# Side-chain changes in a minibinder against the ribonuclease P protein component

The target was the ribonuclease P protein component from unclassified Nitrospirota.

Target sequence: MTRRSVVSPRSTRSQHLLRNSAAIRLVFKEGRRVSCPLFTLLYRRNALDHTRVGVVVGKKLGGAVWRNRSKRRFRELARLSLPRLAAGLDLLIVPKRESVTEPGQTLRESWQALLARAKLLALGNTQ

Starting binder sequence: QESLFDILLSIVKNNSEEEAYELIMEIMRERMAEEGDDDEEEIEDMVNDILPILYYVKEEEEEEEQQ

Folding the sequences together gives this model.
């Protein structure tokens, strides 16, 4: 019997979204920044038992169609990565213009490599 | 004392997108030069990372004020 499971009785998918402006201010102000050619990742330890992920796409990345596609691509990568991410992080992804035309395989490889480089994966993520 | 984030956020709230970019570039150029970093490409990269965050927070806070 677990009083606090990985998925609490009242947890929803919104519990894993980083969208609150106060939390994002803290990531900017106190977090670490790591970059690769395709995107930048800002991250900070939070005080929760779970990790939250947000994606912010700038207007200079391209027109609305391209920005929405970029947002969806990174949101899917983040969602699929949640089980493998260390707990208790607030992660903020800022796609770069260079990611817009990159094939999905390249983007996925860059994403996983950056998470590993920043030591944000839970132990045992060796795939 | 007002944080760097609050200064930059005020700039995006009170200026056009073009002018905000130029002002933020100038601020970041000066701050990075004080740290011995004068690589313009790296400064532009930093600003391009920062701007989407600032506009996201601006929009979220404006929506919260309307509730």

However plausible, the structures and binding effects described here were computed predictions, not measurements.

## The charged rim and the patch around target R19

Variant 1 changed binder E to D at position 17 and E to R at position 61. In the template (the best design so far, initially the starting binder), E17 on helix 2 lay against target K59 in a salt bridge, and E61 on helix 3 paired with target R25. The variant scored below the template. D17 kept the bridge without the packing, and R61 found no stable partner. Reversing a charge beside an arginine may have been costly.

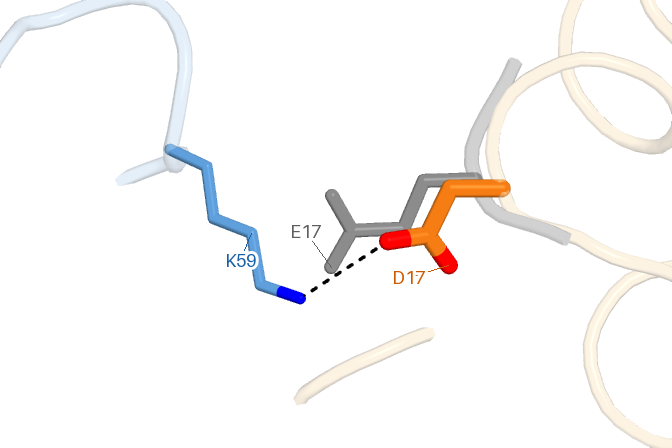
E to D at binder position 17 near target K59, with the old side chain gray, the new one orange and the target blue. In every panel, a dashed line is a polar contact in that particular model; the text counts only contacts that most of the models share.

Variant 2 made two changes on helix 3, M to E at position 46 and Y to F at position 56. M46 had rested on target R33, while Y56 contacted target R19, I24 and V56 and hydrogen-bonded to the R19 backbone. Together the changes were expected to hurt. F56 preserved the ring contacts but lacked the hydroxyl for that bond. E46 paired with target R33 as binder D45 lost its bridges to target R33 and K96, suggesting competition between neighboring acids.

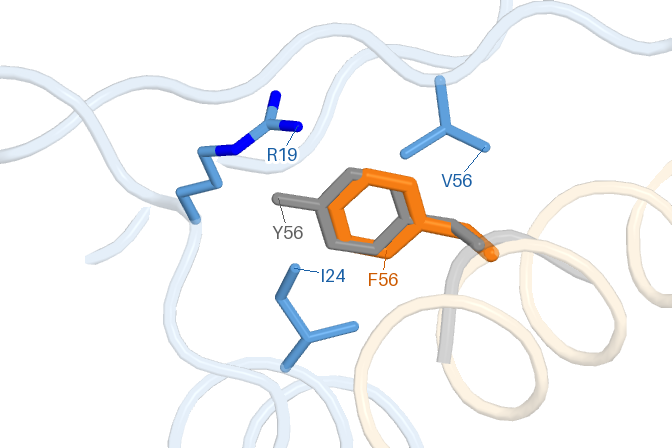
Y to F at position 56, with target R19, I24 and V56.

In variant 3, N to S at position 48 accompanied Y to W at position 56. N48 had only grazed target K60 and V94, whereas Y56 held the target R19 backbone. This design scored far below the template. S48 made no lasting contact, W56 lost the hydrogen bond, and both W56 and binder P52 came away from target V56. The larger indole probably fitted the site poorly.

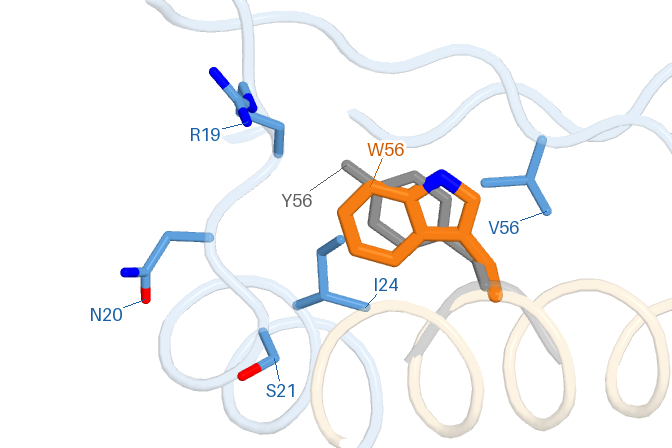
Y to W at position 56, with target R19, N20, S21, I24 and V56.

Variant 4 changed the same tyrosine, Y to Q at position 56, along with E to D at position 60, where glutamate had brushed target R19 and S21. It scored below the template. Q56 retained only target V56, and D60 remained marginal. Glutamine can donate hydrogen bonds but apparently could not replace the ring's broad surface.

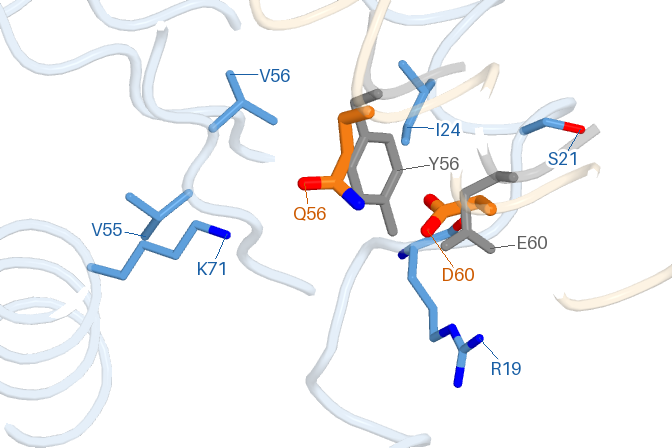
Y to Q at position 56 and E to D at position 60, near target R19, S21, I24 and V56.

## The surface around target F28 and R33

Variant 5 combined F to Y at position 5 with E to K at position 64. F5, on helix 1, had leaned on target R25 and F28, and E64 just reached target S21. The pair was expected to hurt binding. Y5 added target K29 to its contacts, but K64 had no steady partner and binder E61 lost its bridge to target R25. That loss, or extra positive charge near a basic surface, may have outweighed the gain.

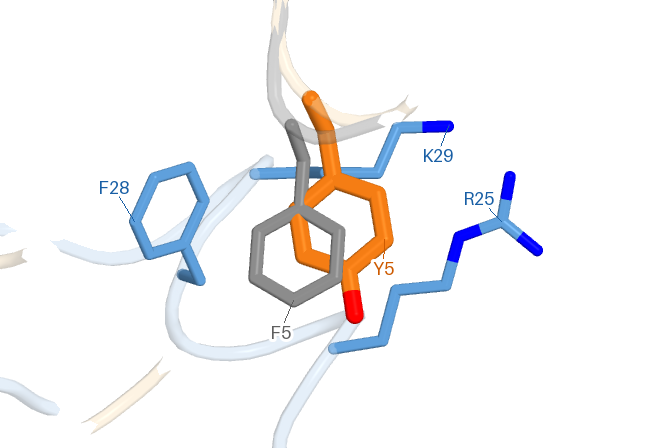
F to Y at position 5, with target R25, F28 and K29.

Variant 6 changed D to N at position 45 and E to L at position 61. D45 had bridged to target R33 and K96, and E61 to target R25. The result scored below the template. Both replacements made only glancing contact. Although binder E42 picked up target R33, it seemingly could not make up for the missing charges.

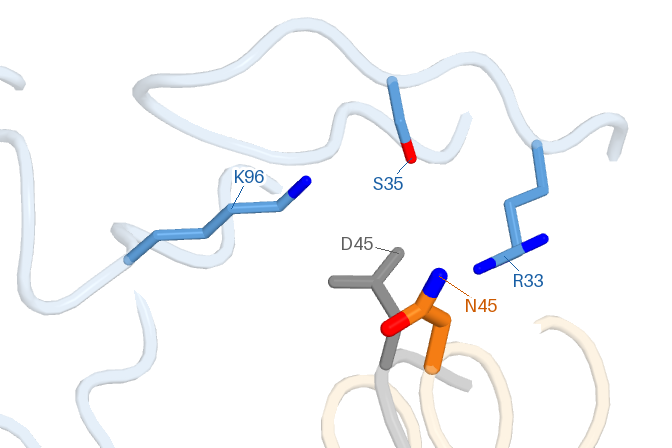
D to N at position 45, with target R33, S35 and K96.

Variant 7 paired D to G at position 49 with E to L at position 61, the partner of target R25. D49, on helix 3, had formed a salt bridge with target R33 and sat against target T40, hydrogen-bonded to it. These changes were expected to hurt. Neither new residue engaged the target much, and binder P52 lost target V56, although binder D45 and E60 gained contacts with target S35 and S21, respectively. Lost charge pairing and glycine's low helix propensity were both plausible causes.

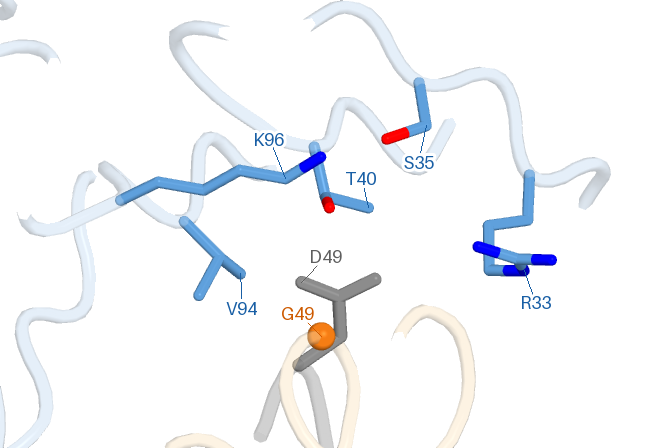
D to G at position 49, with target R33, T40 and V94.

Variant 8 replaced partners of target K59 and R33, through E to N at position 17 and D to L at position 49. It scored below the template. N17 scarcely reached its lysine. L49 spread over target R33, T40, L42 and V94, but binder D45 lost its salt bridges and binder I53 lost target L42. Nonpolar contact appeared to be a poor exchange for the polar network.

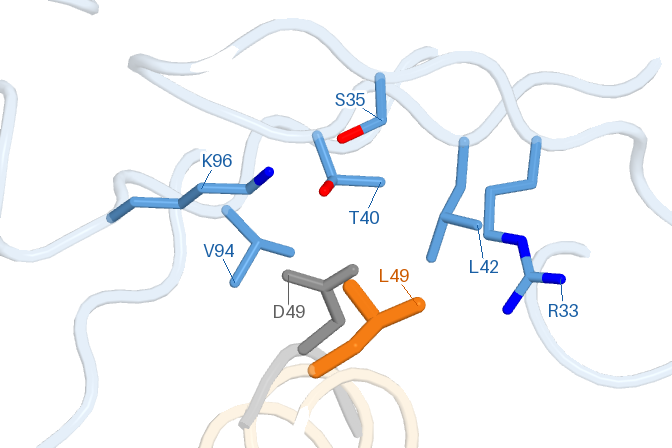
D to L at position 49, with target R33, T40, L42 and V94.

Variant 9 carried D to N at position 49, opposite target R33 and T40, and E to R at position 60, loosely beside target R19 and S21. The combination was expected to hurt. N49 kept the hydrogen bond without the salt bridge, and R60 brought its positive charge close to target R19. Binder E63 paired with that arginine, while binder Y56 switched its backbone bond to target L18. Either charge change could have been responsible.

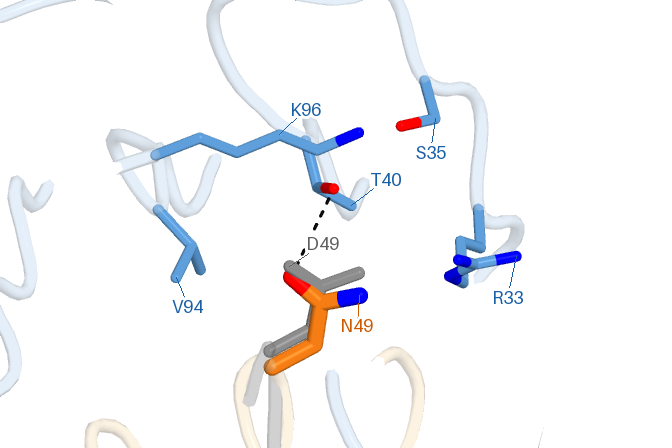
D to N at position 49, with target R33, T40 and K96.

## The nonpolar face and its borders

Variant 10 introduced D to S at position 6 and Y to V at position 56. D6 had paired with target R25, and Y56 had covered target R19, I24 and V56. The design scored below the template. S6 lost the bridge, the new valine reached only target V56, and binder P52 and I53 lost target V94 and L92, respectively. The shorter side chains may have left helix 3 less well seated.

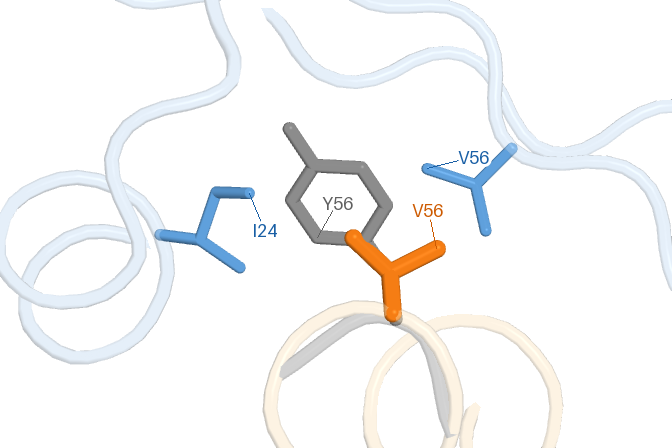
Y to V at position 56 near target I24 and V56, with the old binder overlaid on the new pose.

Variant 11 changed P to A at position 52 and Q to N at position 66. P52, within helix 3, had lain against target V56, V57, G58 and V94, while Q66 had no regular partner. This variant scored above the template and replaced it, carrying both changes forward. A52 only skimmed the same residues and N66 stayed free, but binder F5 gained target K29 and binder D49 gained target V94. Proline interrupts helical hydrogen bonding, so alanine may have given a more regular helix.

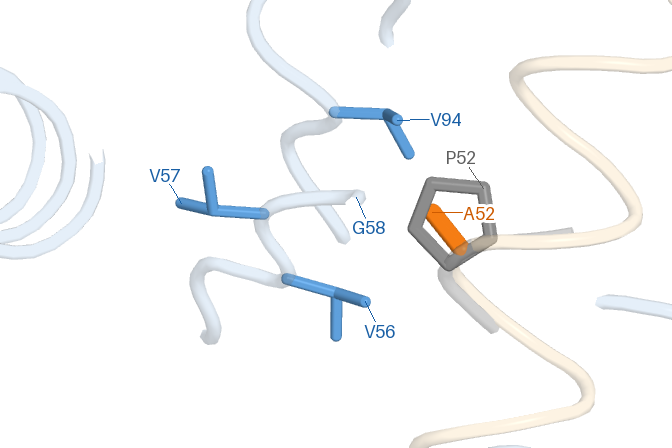
P to A at position 52, with target V56, V57, G58 and V94.

Variant 12 changed F to S at position 5 and M to I at position 46. F5 had contacted target R25, F28 and K29, and M46 target R33. The changes were expected to help, and both entered the template. S5 still met target F28 and K29, and I46 kept target R33. Binder L9 now reached target R25 and binder L54 reached target F28, although binder D49 lost target V94. Removing the ring perhaps let the leucines settle closer, but isoleucine may also have contributed.

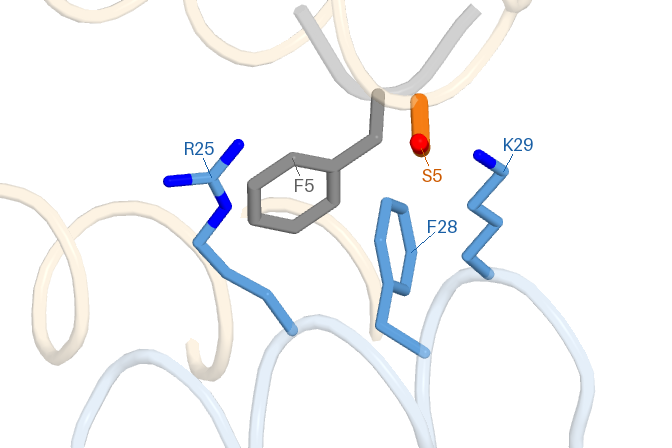
F to S at position 5, with target R25, F28 and K29.

Variant 13 combined D to L at position 37, a loop site without stable target contact, and N to D at position 48, which had grazed target K60. It scored about level with the template and was not retained. L37 stayed unengaged, D48 formed a salt bridge with target K60, and binder I46 lost target R33. An added bridge may bring little where water competes for the charges.

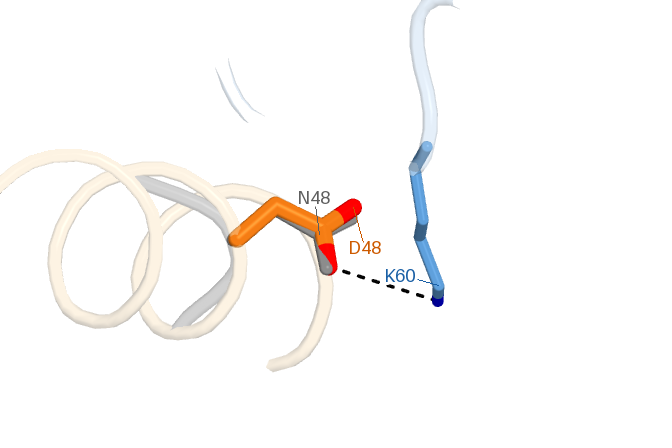
N to D at position 48, with target K60.

Variant 14 made the changes D to S at position 45 and I to L at position 53. D45 had paired with target K96, and I53 had nestled among target F28, L42, L92 and V94. They were expected to hurt considerably. S45 traded the bridge for a hydrogen bond to target R33. L53 gained target V56 but left target L92 and V94, suggesting that side-chain branching mattered, although the lost charge could share the blame.

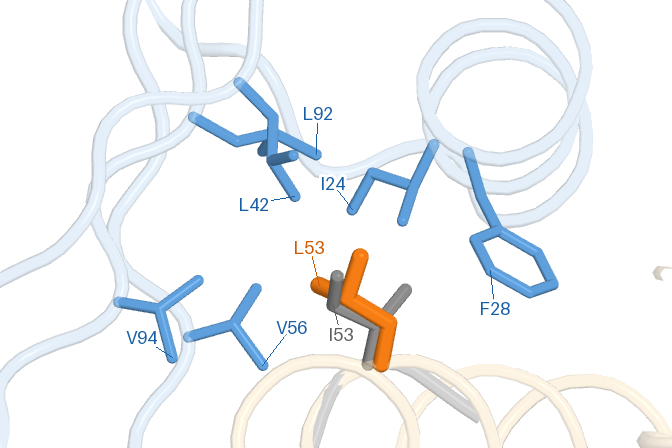
I to L at position 53, with target F28, L42, V56, L92 and V94.

## Binder helix 3 and its neighboring helices

Variant 15 changed A to W at position 52 and E to T at position 60. A52 had lightly touched target V56, V57, G58 and V94, and E60 target R19 and S21. The design scored far below the template. W52 met target V94 and T60 met target S21, but binder E17 lost its bridge to target K59 and binder Y56 lost its backbone bond. The bulky indole probably displaced the helix.

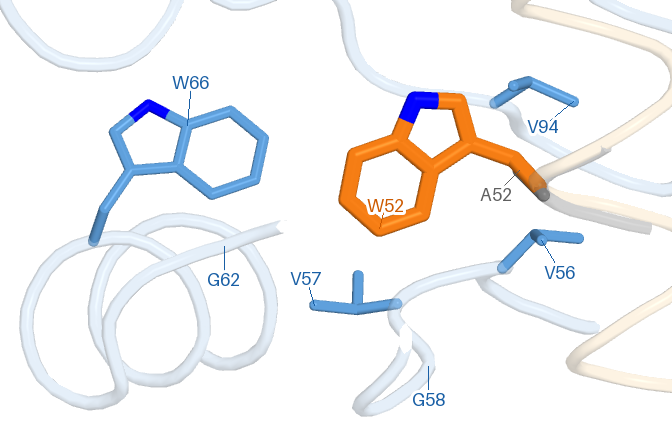
A to W at position 52, with target V56, V57, G58, W66 and V94.

In variant 16, Y to E at position 56 and E to L at position 61 replaced the ring beside target R19 and the acid paired with target R25. This was expected to hurt binding substantially. E56 contacted only target V56, and L61 lay on target S21. Even near an arginine, a carboxylate seemed no substitute for tyrosine.

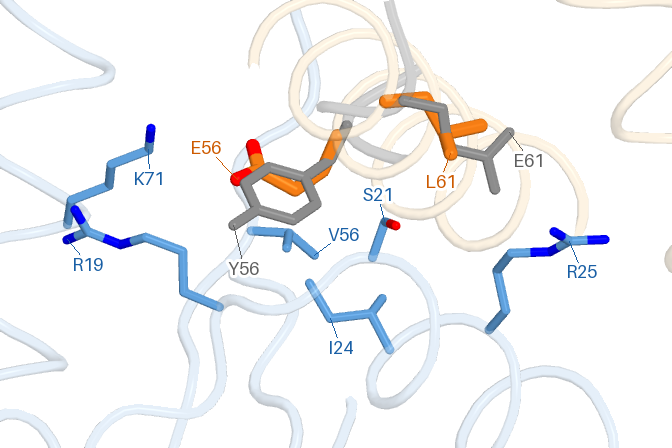
Y to E at position 56 and E to L at position 61, near target R19, S21, R25 and V56.

Variant 17 joined D to W at position 45, the partner of target K96, with Y to E at position 56, beside target R19, I24 and V56. It too scored far below the template. W45 hardly met the lysine, and E56 again kept only target V56. The shared glutamate was a likely cause in both variants, though each also gave up a salt bridge.

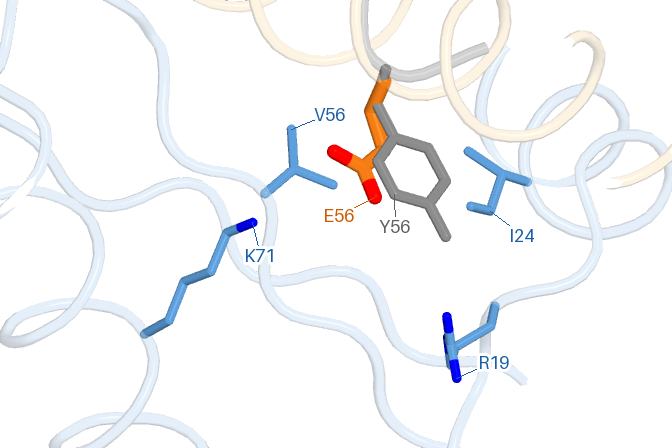
Y to E at position 56, with target R19, I24, V56 and K71.

Variant 18 changed N to I at position 48 and L to E at position 54. N48 had been at the edge of target K60, and L54 against target F28. The pair was expected to hurt severely. No reliable bound arrangement emerged, so contacts could not explain the result. A charge beside the aromatic ring was one possible liability.

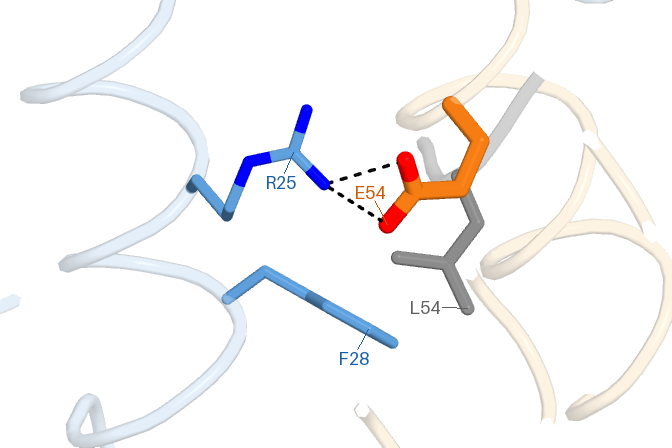
L to E at position 54, with target R25 and F28.

Variant 19 carried L to Q at position 9 and E to D at position 17, whose partners had been target R25 and K59, respectively. It scored below the template. Both contacts survived, but binder D6 lost its bridge to target R25. Leucine may have helped position that arginine, although the shorter acid, also present in variant 1, could have contributed.

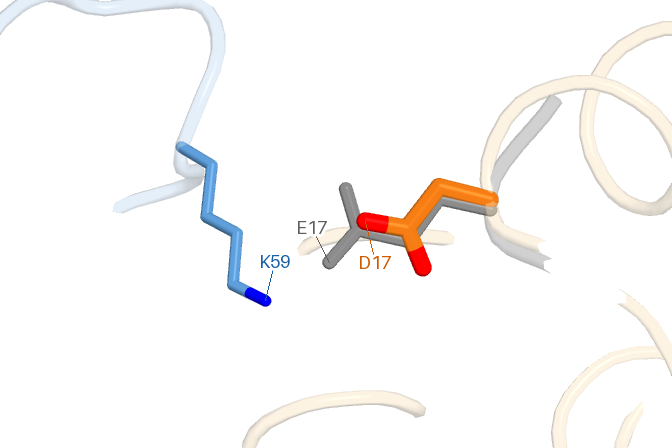
E to D at position 17, with target K59.

## The interface as a whole

The best design was variant 12, which scored above the starting binder and had a confidently predicted interface. It carried F to S at position 5, M to I at position 46, P to A at position 52 and Q to N at position 66.

Final binder sequence: QESLSDILLSIVKNNSEEEAYELIMEIMRERMAEEGDDDEEEIEDIVNDILAILYYVKEEEEEEENQ

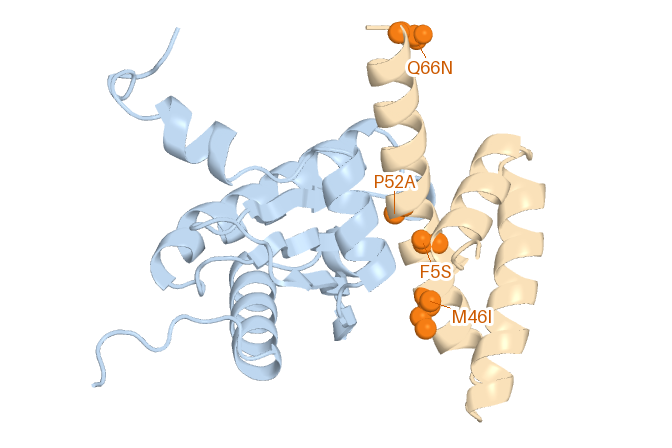
The final complex, with the target pale blue, the binder pale orange and side chains that differ from the start as orange spheres.

Because changes came in pairs, preferences at single positions remained inferences. The predictions favored a nonpolar center on binder helix 3, with I50, I53 and L54 around target F28, and I53 extending to target L42, L92 and V94. They also favored tyrosine at binder position 56, supplying a ring for packing and a hydroxyl for the target R19 backbone. Around this center, acids matched the basic target: binder D6 and E61 with target R25, binder E17 with target K59, binder E42 and D49 with target R33, and binder D45 with target K96. Small residues at binder positions 5 and 52, with L9 and I46, completed the preferred surface. The predictions argued against replacing binder Y56 or I53, adding bulk at position 52 or charge at position 54, neutralizing the paired acids, and placing positive side chains at positions 60, 61 or 64.